User: The target is a DUF4097 family beta strand repeat-containing protein from Streptomyces.

Target sequence: MPTIRLIEAFVTLPAGSSLAVVTTSADTTVYGDLARLSVHSVSGDVTAQTVRVLETDTTSGDIAAETVTGELAARSVSGDVQVFSYQGDTANATTVSGDISLSATAQATGFITANSVSGDVHVTGAGHLTPRVHSVSGYALAH

Starting nanobody, numbered sequentially: QVQLQESGGGLVQPGGSLRLSCAASGTLIESLFVGWYRQAPGKERELVASINTPGLTKYAESVEGRFTISRDNVKNTLYLQMNSLKPEDTAMYYCRDIKEKSWGQGTQVTVSS

Structure prediction before any mutation:
């Protein structure tokens, strides 16, 4: 059996571009500002800096974004979901066992929904909103 | 496993300066996407400044022009140079890699006359 090797791809795009990535195990790391990032992976982690629309689906890969300015749609089975500066108008994060942490700013509007089965769910900075947070067997807290 | 330790906080008068340090272990600071965050009493935690792995910096609007994020790859340490400090900069300051799953203890900065 041939040994699978690590492959790294480096791509440079204009600011405000859109990118769609499909991997099995490769991590996706994006720096700079994107209008849209869509990532589907099994075990690859997703790291983004500033994205207007972030759409991610992993099985075990973790999802982390510094700033989301428009829409968040993040799903994982066991990977964690973290957004450090959420300023958007629609957020939906769902895990089975991964934790969800979403820190909203005063600019955030609209709806925030975050659900897990057994992970912990923390939504902060959303006191001016009515976030919907739930975990069947983990902790869920919204401020 | 990445470990980051904050230090350098203290009490300072308005208009003064402080430099916060964030010492990294378990990895190289230049390989991280790290940021400084702060939380004032009764307020939400907010991003102050970040430096991505290639070295591009970003700042919150409230600190731009007054704060400078940098890293020293020889000392494996992230810095936040804070100049022209104001009372509203009073907060607990944290450094954190974007992939880190928990917050550290932080270092307190108090700006008071």
């Amino acid at each position: 059996m041939p040994t699978i090797r690590l492959i790294e791809a480096f791509v440079t795009l204009p600011a405000g571009s859109s990118l769609a990535v499909v991997t099995t195990s490769a991590d996706t790391t994006v720096y700079g500002d994107l209008a849209r990032l869509s990532v589907h992976s099994v075990s690859g982690d997703v790291t983004a800096q500033t994205v207007r629309v972030l759409e991610t689906d992993t099985t075990s890969g973790d999802i982390a974004a510094e700033t989301v300015t428009g829409e968040l749609a993040a799903r994982s089975v066991s990977g964690d979901v973290q957004v450090f500066s959420y300023q958007g108008d629609t957020a939906n994060a769902t895990t089975v066992s991964g934790d969800i942490s979403l820190s909203a700013t005063a600019q955030a509007t609209g709806f925030i929904t975050a659900n897990s089965v057994s992970g912990d769910v923390h939504v902060t900075g959303a006191g001016h909103l009515t976030p919907r947070v739930h975990s069947v067997s983990g902790y869920a807290l919204a401020h | 496993q990445v470990q980051l330790q904050e230090s350098g906080g203290g009490l300072v008068q308005p208009g003064g300066s402080l430099r916060l340090s964030c010492a990294a272990s378990g990895t190289l600071i230049e390989s991280l996407f790290v940021g400084w965050y702060r939380q004032a009493p009764g307020k939400e935690r907010e991003l102050v400044a970040s430096i991505n792995t290639p070295g591009l910096t970003k700042y919150a609007e409230s600190v731009e022009g007054r704060f400078t994020i940098s890293r020293d790859n020889v000392k494996n340490t992230l810095y936040l140079q804070m100049n022209s400090l104001k009372p509203e900069d009073t907060a607990m300051y944290y450094c954190r890699d974007i992939k880190e799953k928990s917050w550290g203890q932080g270092t307190q900065v108090t700006v008071s006359s």

All structures and outcomes here are predicted, not measured.

The first mutant makes the nanobody swaps Pro54Glu and Ile98Met. What happens?

Advisor: Pro54 in CDR2 rests on target Tyr31, while Ile98 in CDR3 nestles among target Thr47, Ala64, Ala65, Glu66 and Phe84. Computed binding goes down sharply, so the starting design remains the parent. No reliable complex emerges. Either swap could spoil a close nonpolar fit.

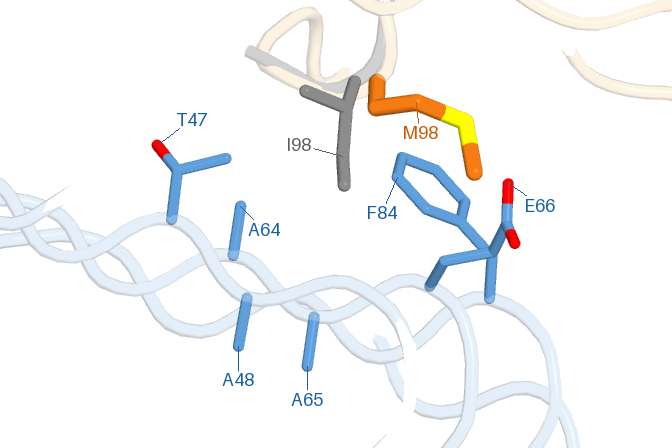
Ile98Met overlaid on the parent's pose, with the old side chain gray, the new one orange, and target residues including Thr47, Ala64 and Phe84 blue. In every panel, a dashed line is a polar contact in that particular model; only those that persist from model to model count as bonds in the text.

User: What about Thr53Ser with Arg96Ser?

Advisor: Thr53 in CDR2 touches and hydrogen-bonds to target Tyr31. Arg96 in CDR3 hydrogen-bonds to target Gln82 and lies against target Phe84. This mutant underperforms badly in silico and has no dependable placement. The smaller serines may leave those aromatic rings poorly covered.

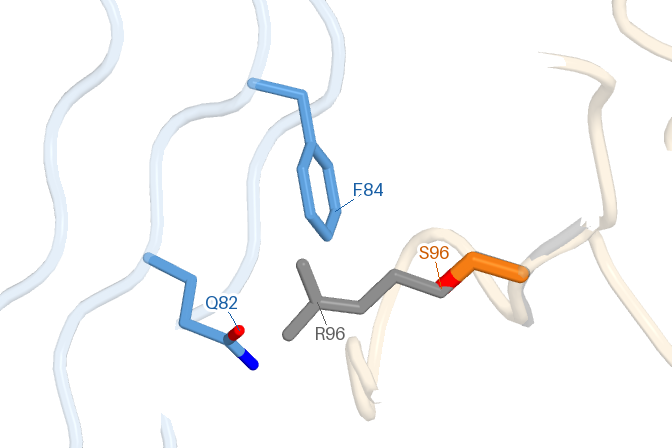
Arg96Ser overlaid near target Gln82 and Phe84.

User: And Asn52Ala with Leu56Asn?

Advisor: In CDR2, Asn52 touches target Tyr31 and hydrogen-bonds to target Gln49, while Leu56 makes no lasting contact. The mutant is expected to be a stronger binder and becomes the parent. Ala52 still touches Tyr31, and Asn56 takes over the Gln49 bond, though binder Lys58 loses its bond to target Thr50. Position 56 may be a better place for the polar partner.

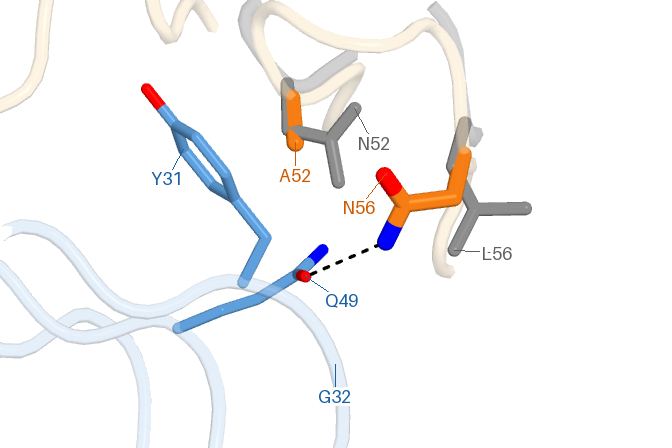
Asn52Ala and Leu56Asn beside target Tyr31 and Gln49.

User: How do Lys99Arg and Glu100Ala fare?

Advisor: In CDR3, Lys99 only grazes target Asp27, Asp45 and Thr47, and Glu100's backbone hydrogen-bonds to target Gln82. Computed binding goes up, and both swaps are kept. Arg99 packs and forms a salt bridge with target Asp45 and hydrogen-bonds to Thr47, while Ala100 just brushes Gln82. Arginine's reach may help, as may removing a negative charge near an acidic surface.

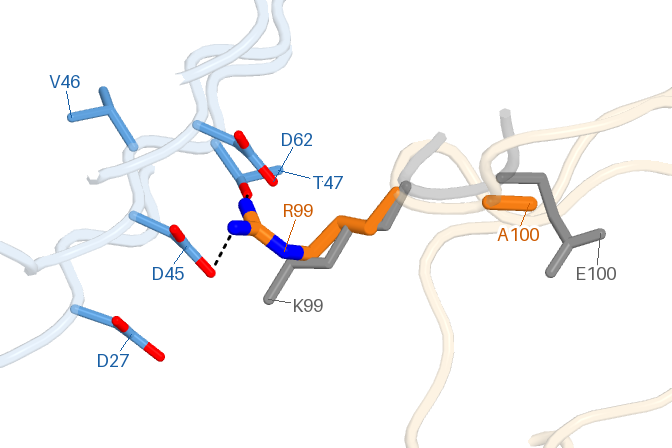
Lys99Arg and Glu100Ala with target Asp45 and Thr47.

User: What do Asn56Glu and Ile98Ser do?

Advisor: Asn56 bonds to target Gln49, and Ile98 fills the patch between target Thr47 and Phe84. The mutant is expected to be a much weaker binder, and its docking is uncertain. Serine probably leaves the patch underfilled, although the added charge could also hurt.

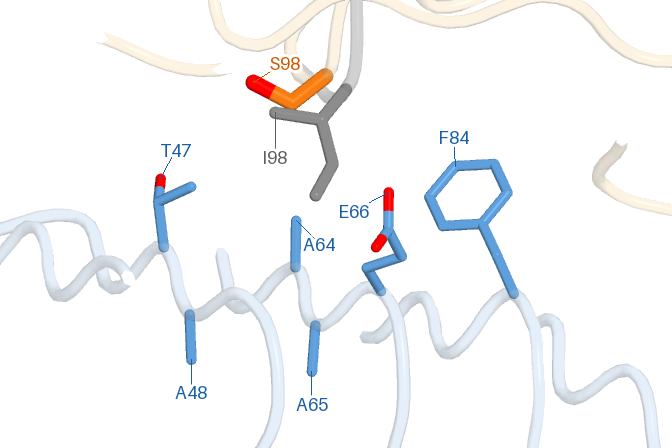
Ile98Ser overlaid among target Thr47, Ala64 and Phe84.

User: And Asn56Phe with Arg99Ala?

Advisor: Asn56 engages target Gln49, and Arg99 engages target Asp45 and Thr47. Computed binding goes down steeply, with no trustworthy bound structure. Neither new side chain can form hydrogen bonds or salt bridges, which plausibly explains the loss.

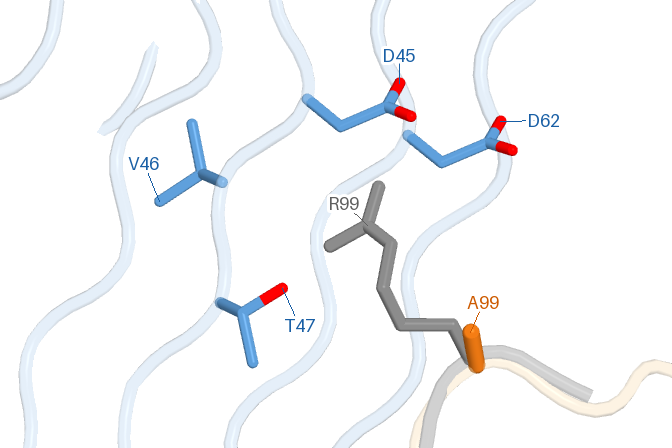
Arg99Ala overlaid near target Asp45 and Thr47.

User: What about Ile98Thr with Arg99Tyr?

Advisor: Both old residues meet target Thr47, with Ile98 extending to target Phe84 and Arg99 to target Asp45. The mutant underperforms heavily in silico, and its contacts cannot be read reliably. Threonine offers less nonpolar surface and tyrosine lacks the positive charge, so either could be responsible.

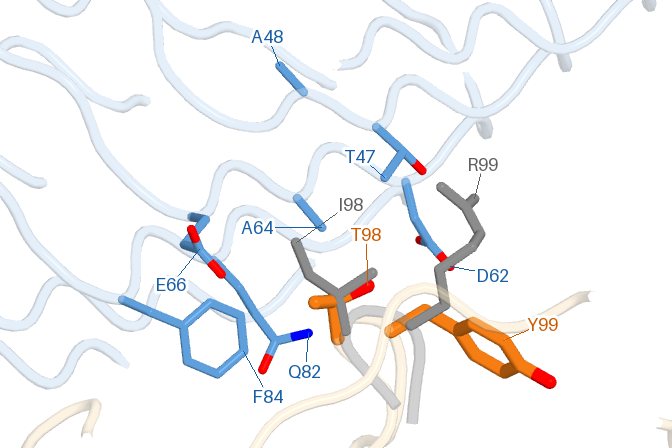
Ile98Thr and Arg99Tyr overlaid near target Thr47, Ala64 and Phe84.

User: How about Ser50Ala with Arg96Phe?

Advisor: Ser50 in CDR2 hydrogen-bonds to target Glu66, and Arg96 contacts target Gln82 and Phe84. A much weaker binder is expected, with no convincing pose. Each swap removes a hydrogen-bonding group, and this pair alone cannot show which matters.

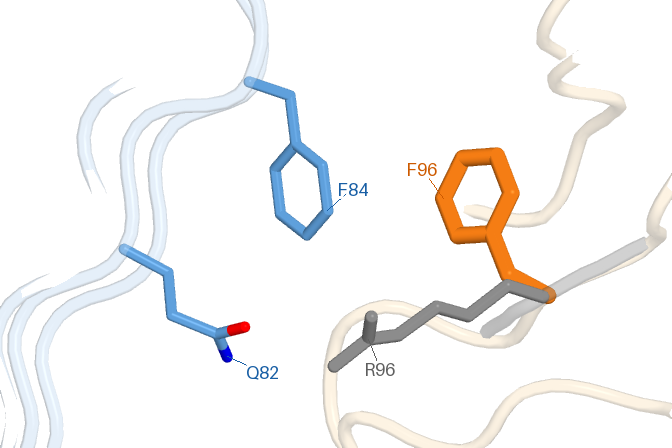
Arg96Phe overlaid beside target Gln82 and Phe84.

User: What happens with Phe33Arg and Ala52Ile?

Advisor: Phe33 in CDR1 lies across target Tyr31, Thr47, Gln49 and Glu66, and Ala52 touches the same tyrosine. Computed binding goes far down, leaving the placement unresolved. Burying a charge at 33 or crowding position 52 may disrupt the fit.

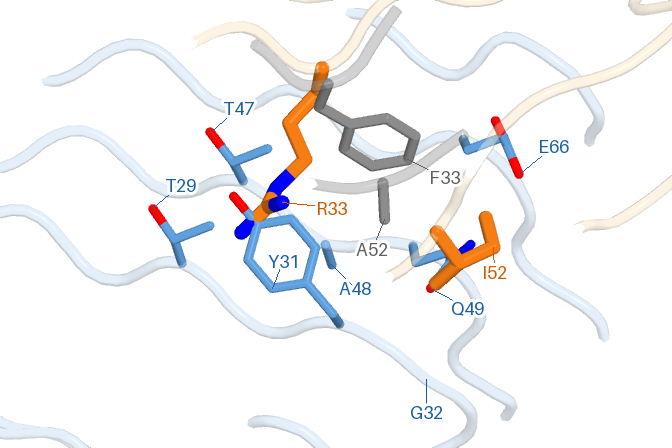
Phe33Arg and Ala52Ile overlaid near target Tyr31, Gln49 and Glu66.

User: And Pro54Gly with Ala100Ser?

Advisor: Pro54 sits on target Tyr31, while Ala100 hardly reaches target Gln82. The mutant underperforms by a wide margin in silico and yields no credible complex. Glycine may loosen CDR2 and forfeit the ring contact, though a cost from serine cannot be excluded.

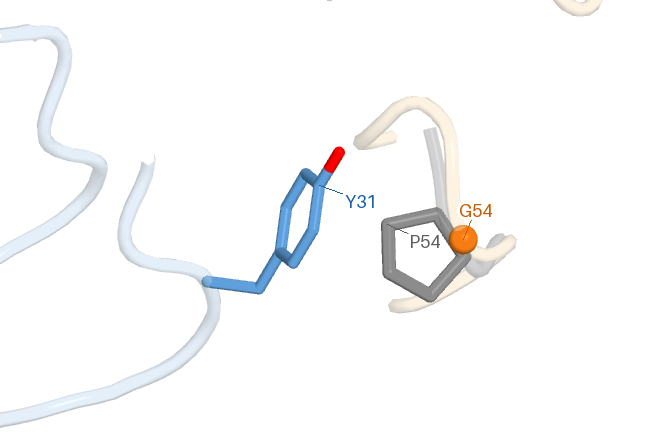
Pro54Gly beside target Tyr31.

User: What about Phe33Leu with Thr53Pro?

Advisor: Phe33 spans target Tyr31, Thr47, Gln49 and Glu66, and Thr53 hydrogen-bonds to that tyrosine. This mutant outperforms the parent in silico and replaces it. Leu33 keeps those contacts except Thr47, and Pro53 touches Tyr31 without the bond. Binder Asn56 now bonds to Gln49 through its backbone, while binder Arg96 and Lys101 lose their links to target Gln82 and Asp80, respectively. The contacts do not explain the gain, but proline might stiffen the loop usefully.

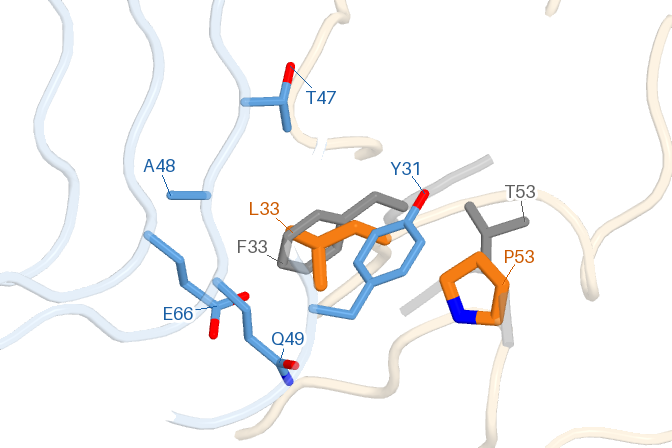
Phe33Leu and Thr53Pro with target Tyr31, Gln49 and Glu66.

User: How do Pro54Thr and Arg99Tyr fare?

Advisor: In this parent, Pro54 touches target Tyr31 and Arg99 hydrogen-bonds to target Thr47. Computed binding goes down sharply. Both replacements keep those contacts, and binder Lys101 regains target Asp80. However, binder Glu44, Asn56 and Trp103 lose contacts with target His143, Gln49 and Phe84, respectively, suggesting a wider shift in the fit.

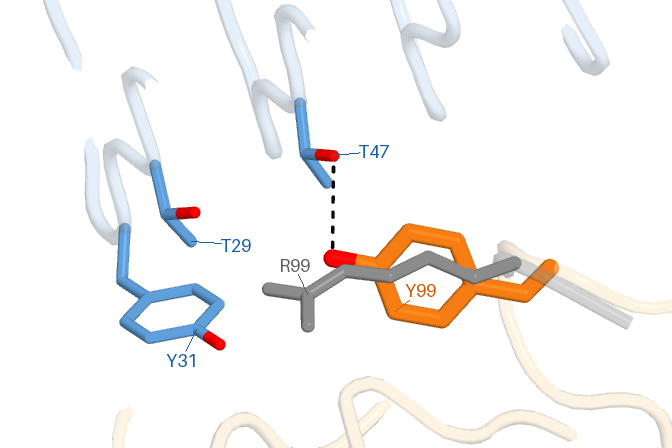
Arg99Tyr near target Thr29, Tyr31 and Thr47.

User: And Lys58Tyr with Arg96Phe?

Advisor: Lys58 in CDR2 forms a salt bridge with target Asp33, and Arg96 leans on target Phe84. Computed binding is about unchanged, so the parent stays. Tyr58 hydrogen-bonds to target Gln87 instead, and Phe96 still covers Phe84. Bulk may matter more than charge at 96. That casts suspicion on Ser50Ala in the earlier pairing, although the parent differed.

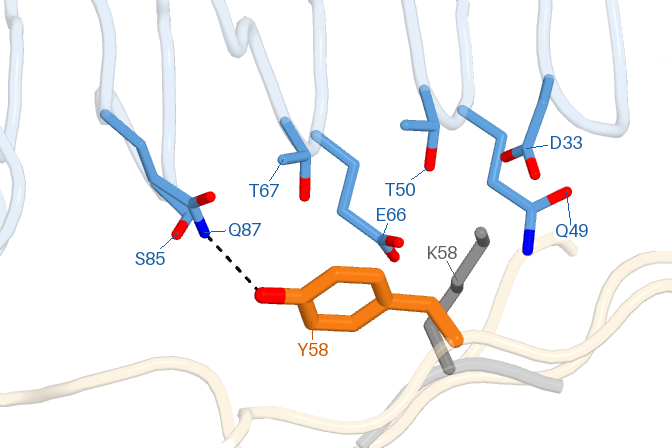
Lys58Tyr near target Asp33 and Gln87.

User: What do Arg96Asp and Arg99Gln do?

Advisor: The arginines contact target Phe84 and Thr47, respectively. The mutant is expected to be a far weaker binder. Gln99 keeps the Thr47 bond and adds contacts with target Val46 and Ala64, but Asp96 holds nothing steadily, and binder Asn56 releases target Gln49. A short acid probably covers Phe84 poorly, and losing positive charge may also hurt.

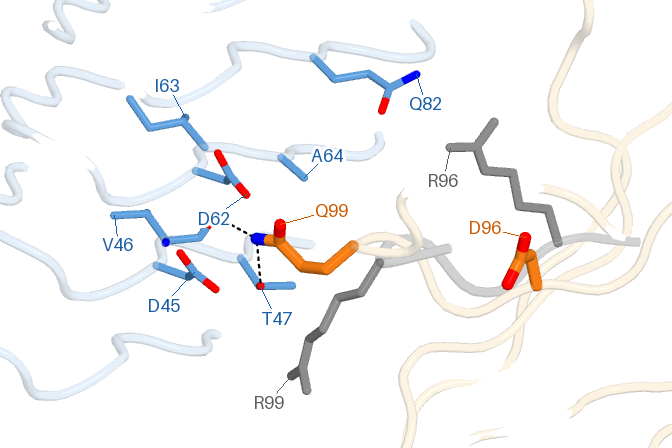
Arg96Asp and Arg99Gln with target Val46, Thr47 and Gln82.

User: How about Ser31Ala with Ser50Asp?

Advisor: Binder Ser31 in CDR1 skims target Tyr31, and Ser50 hydrogen-bonds to target Glu66. The mutant underperforms in silico. Ala31 makes no stable contact, and Asp50 bonds to target Gln49 but sits close to Glu66. That glutamate gains a bond from binder Tyr37 and loses contact with binder Leu47. Repulsion between the acids is the likely cost.

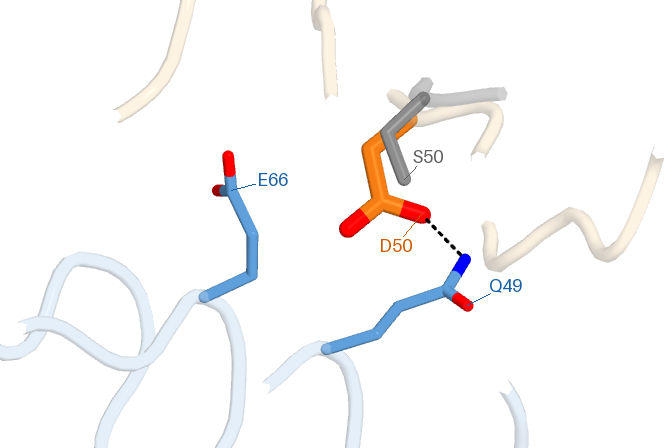
Ser50Asp beside target Gln49 and Glu66.

User: Which design comes out best?

Advisor: The one carrying Phe33Leu, Asn52Ala, Thr53Pro, Leu56Asn, Lys99Arg and Glu100Ala. It has a confidently predicted interface and is expected to be a much stronger binder than the start.

Final sequence: QVQLQESGGGLVQPGGSLRLSCAASGTLIESLLVGWYRQAPGKERELVASIAPPGNTKYAESVEGRFTISRDNVKNTLYLQMNSLKPEDTAMYYCRDIRAKSWGQGTQVTVSS

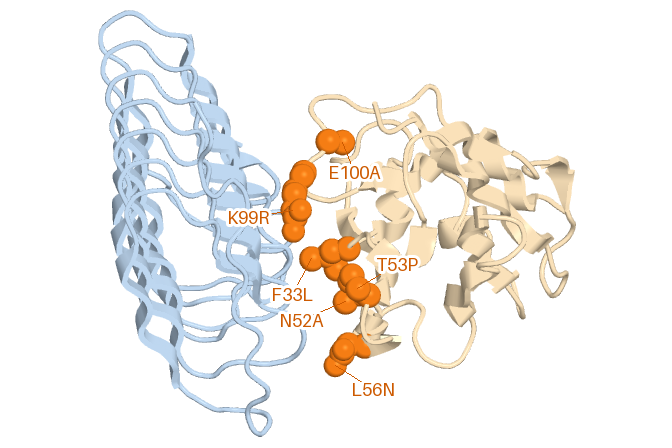
The final complex, with the target pale blue, the binder pale orange and the changed side chains as orange spheres.

User: What does this target want from a binder?

Advisor: The predictions favor compact nonpolar side chains around target Tyr31, supplied by binder Leu33, Ala52, Pro53 and Pro54. They favor isoleucine at 98, between target Thr47 and Phe84, and a large residue at 96 covering Phe84 alongside framework Tyr37 and Trp103.

The preferred polar partners are a small neutral donor at 50 for target Glu66, asparagine at 56 by target Gln49, and arginine at 99 by target Thr47. Position 58 appears to accept lysine or tyrosine.

The predictions disfavor acids at 50 or 96, arginine at 33 with a bulkier 52, and replacing Pro54, Ile98 or Arg99. Every mutant pairs two swaps, so these single-position preferences remain inferences.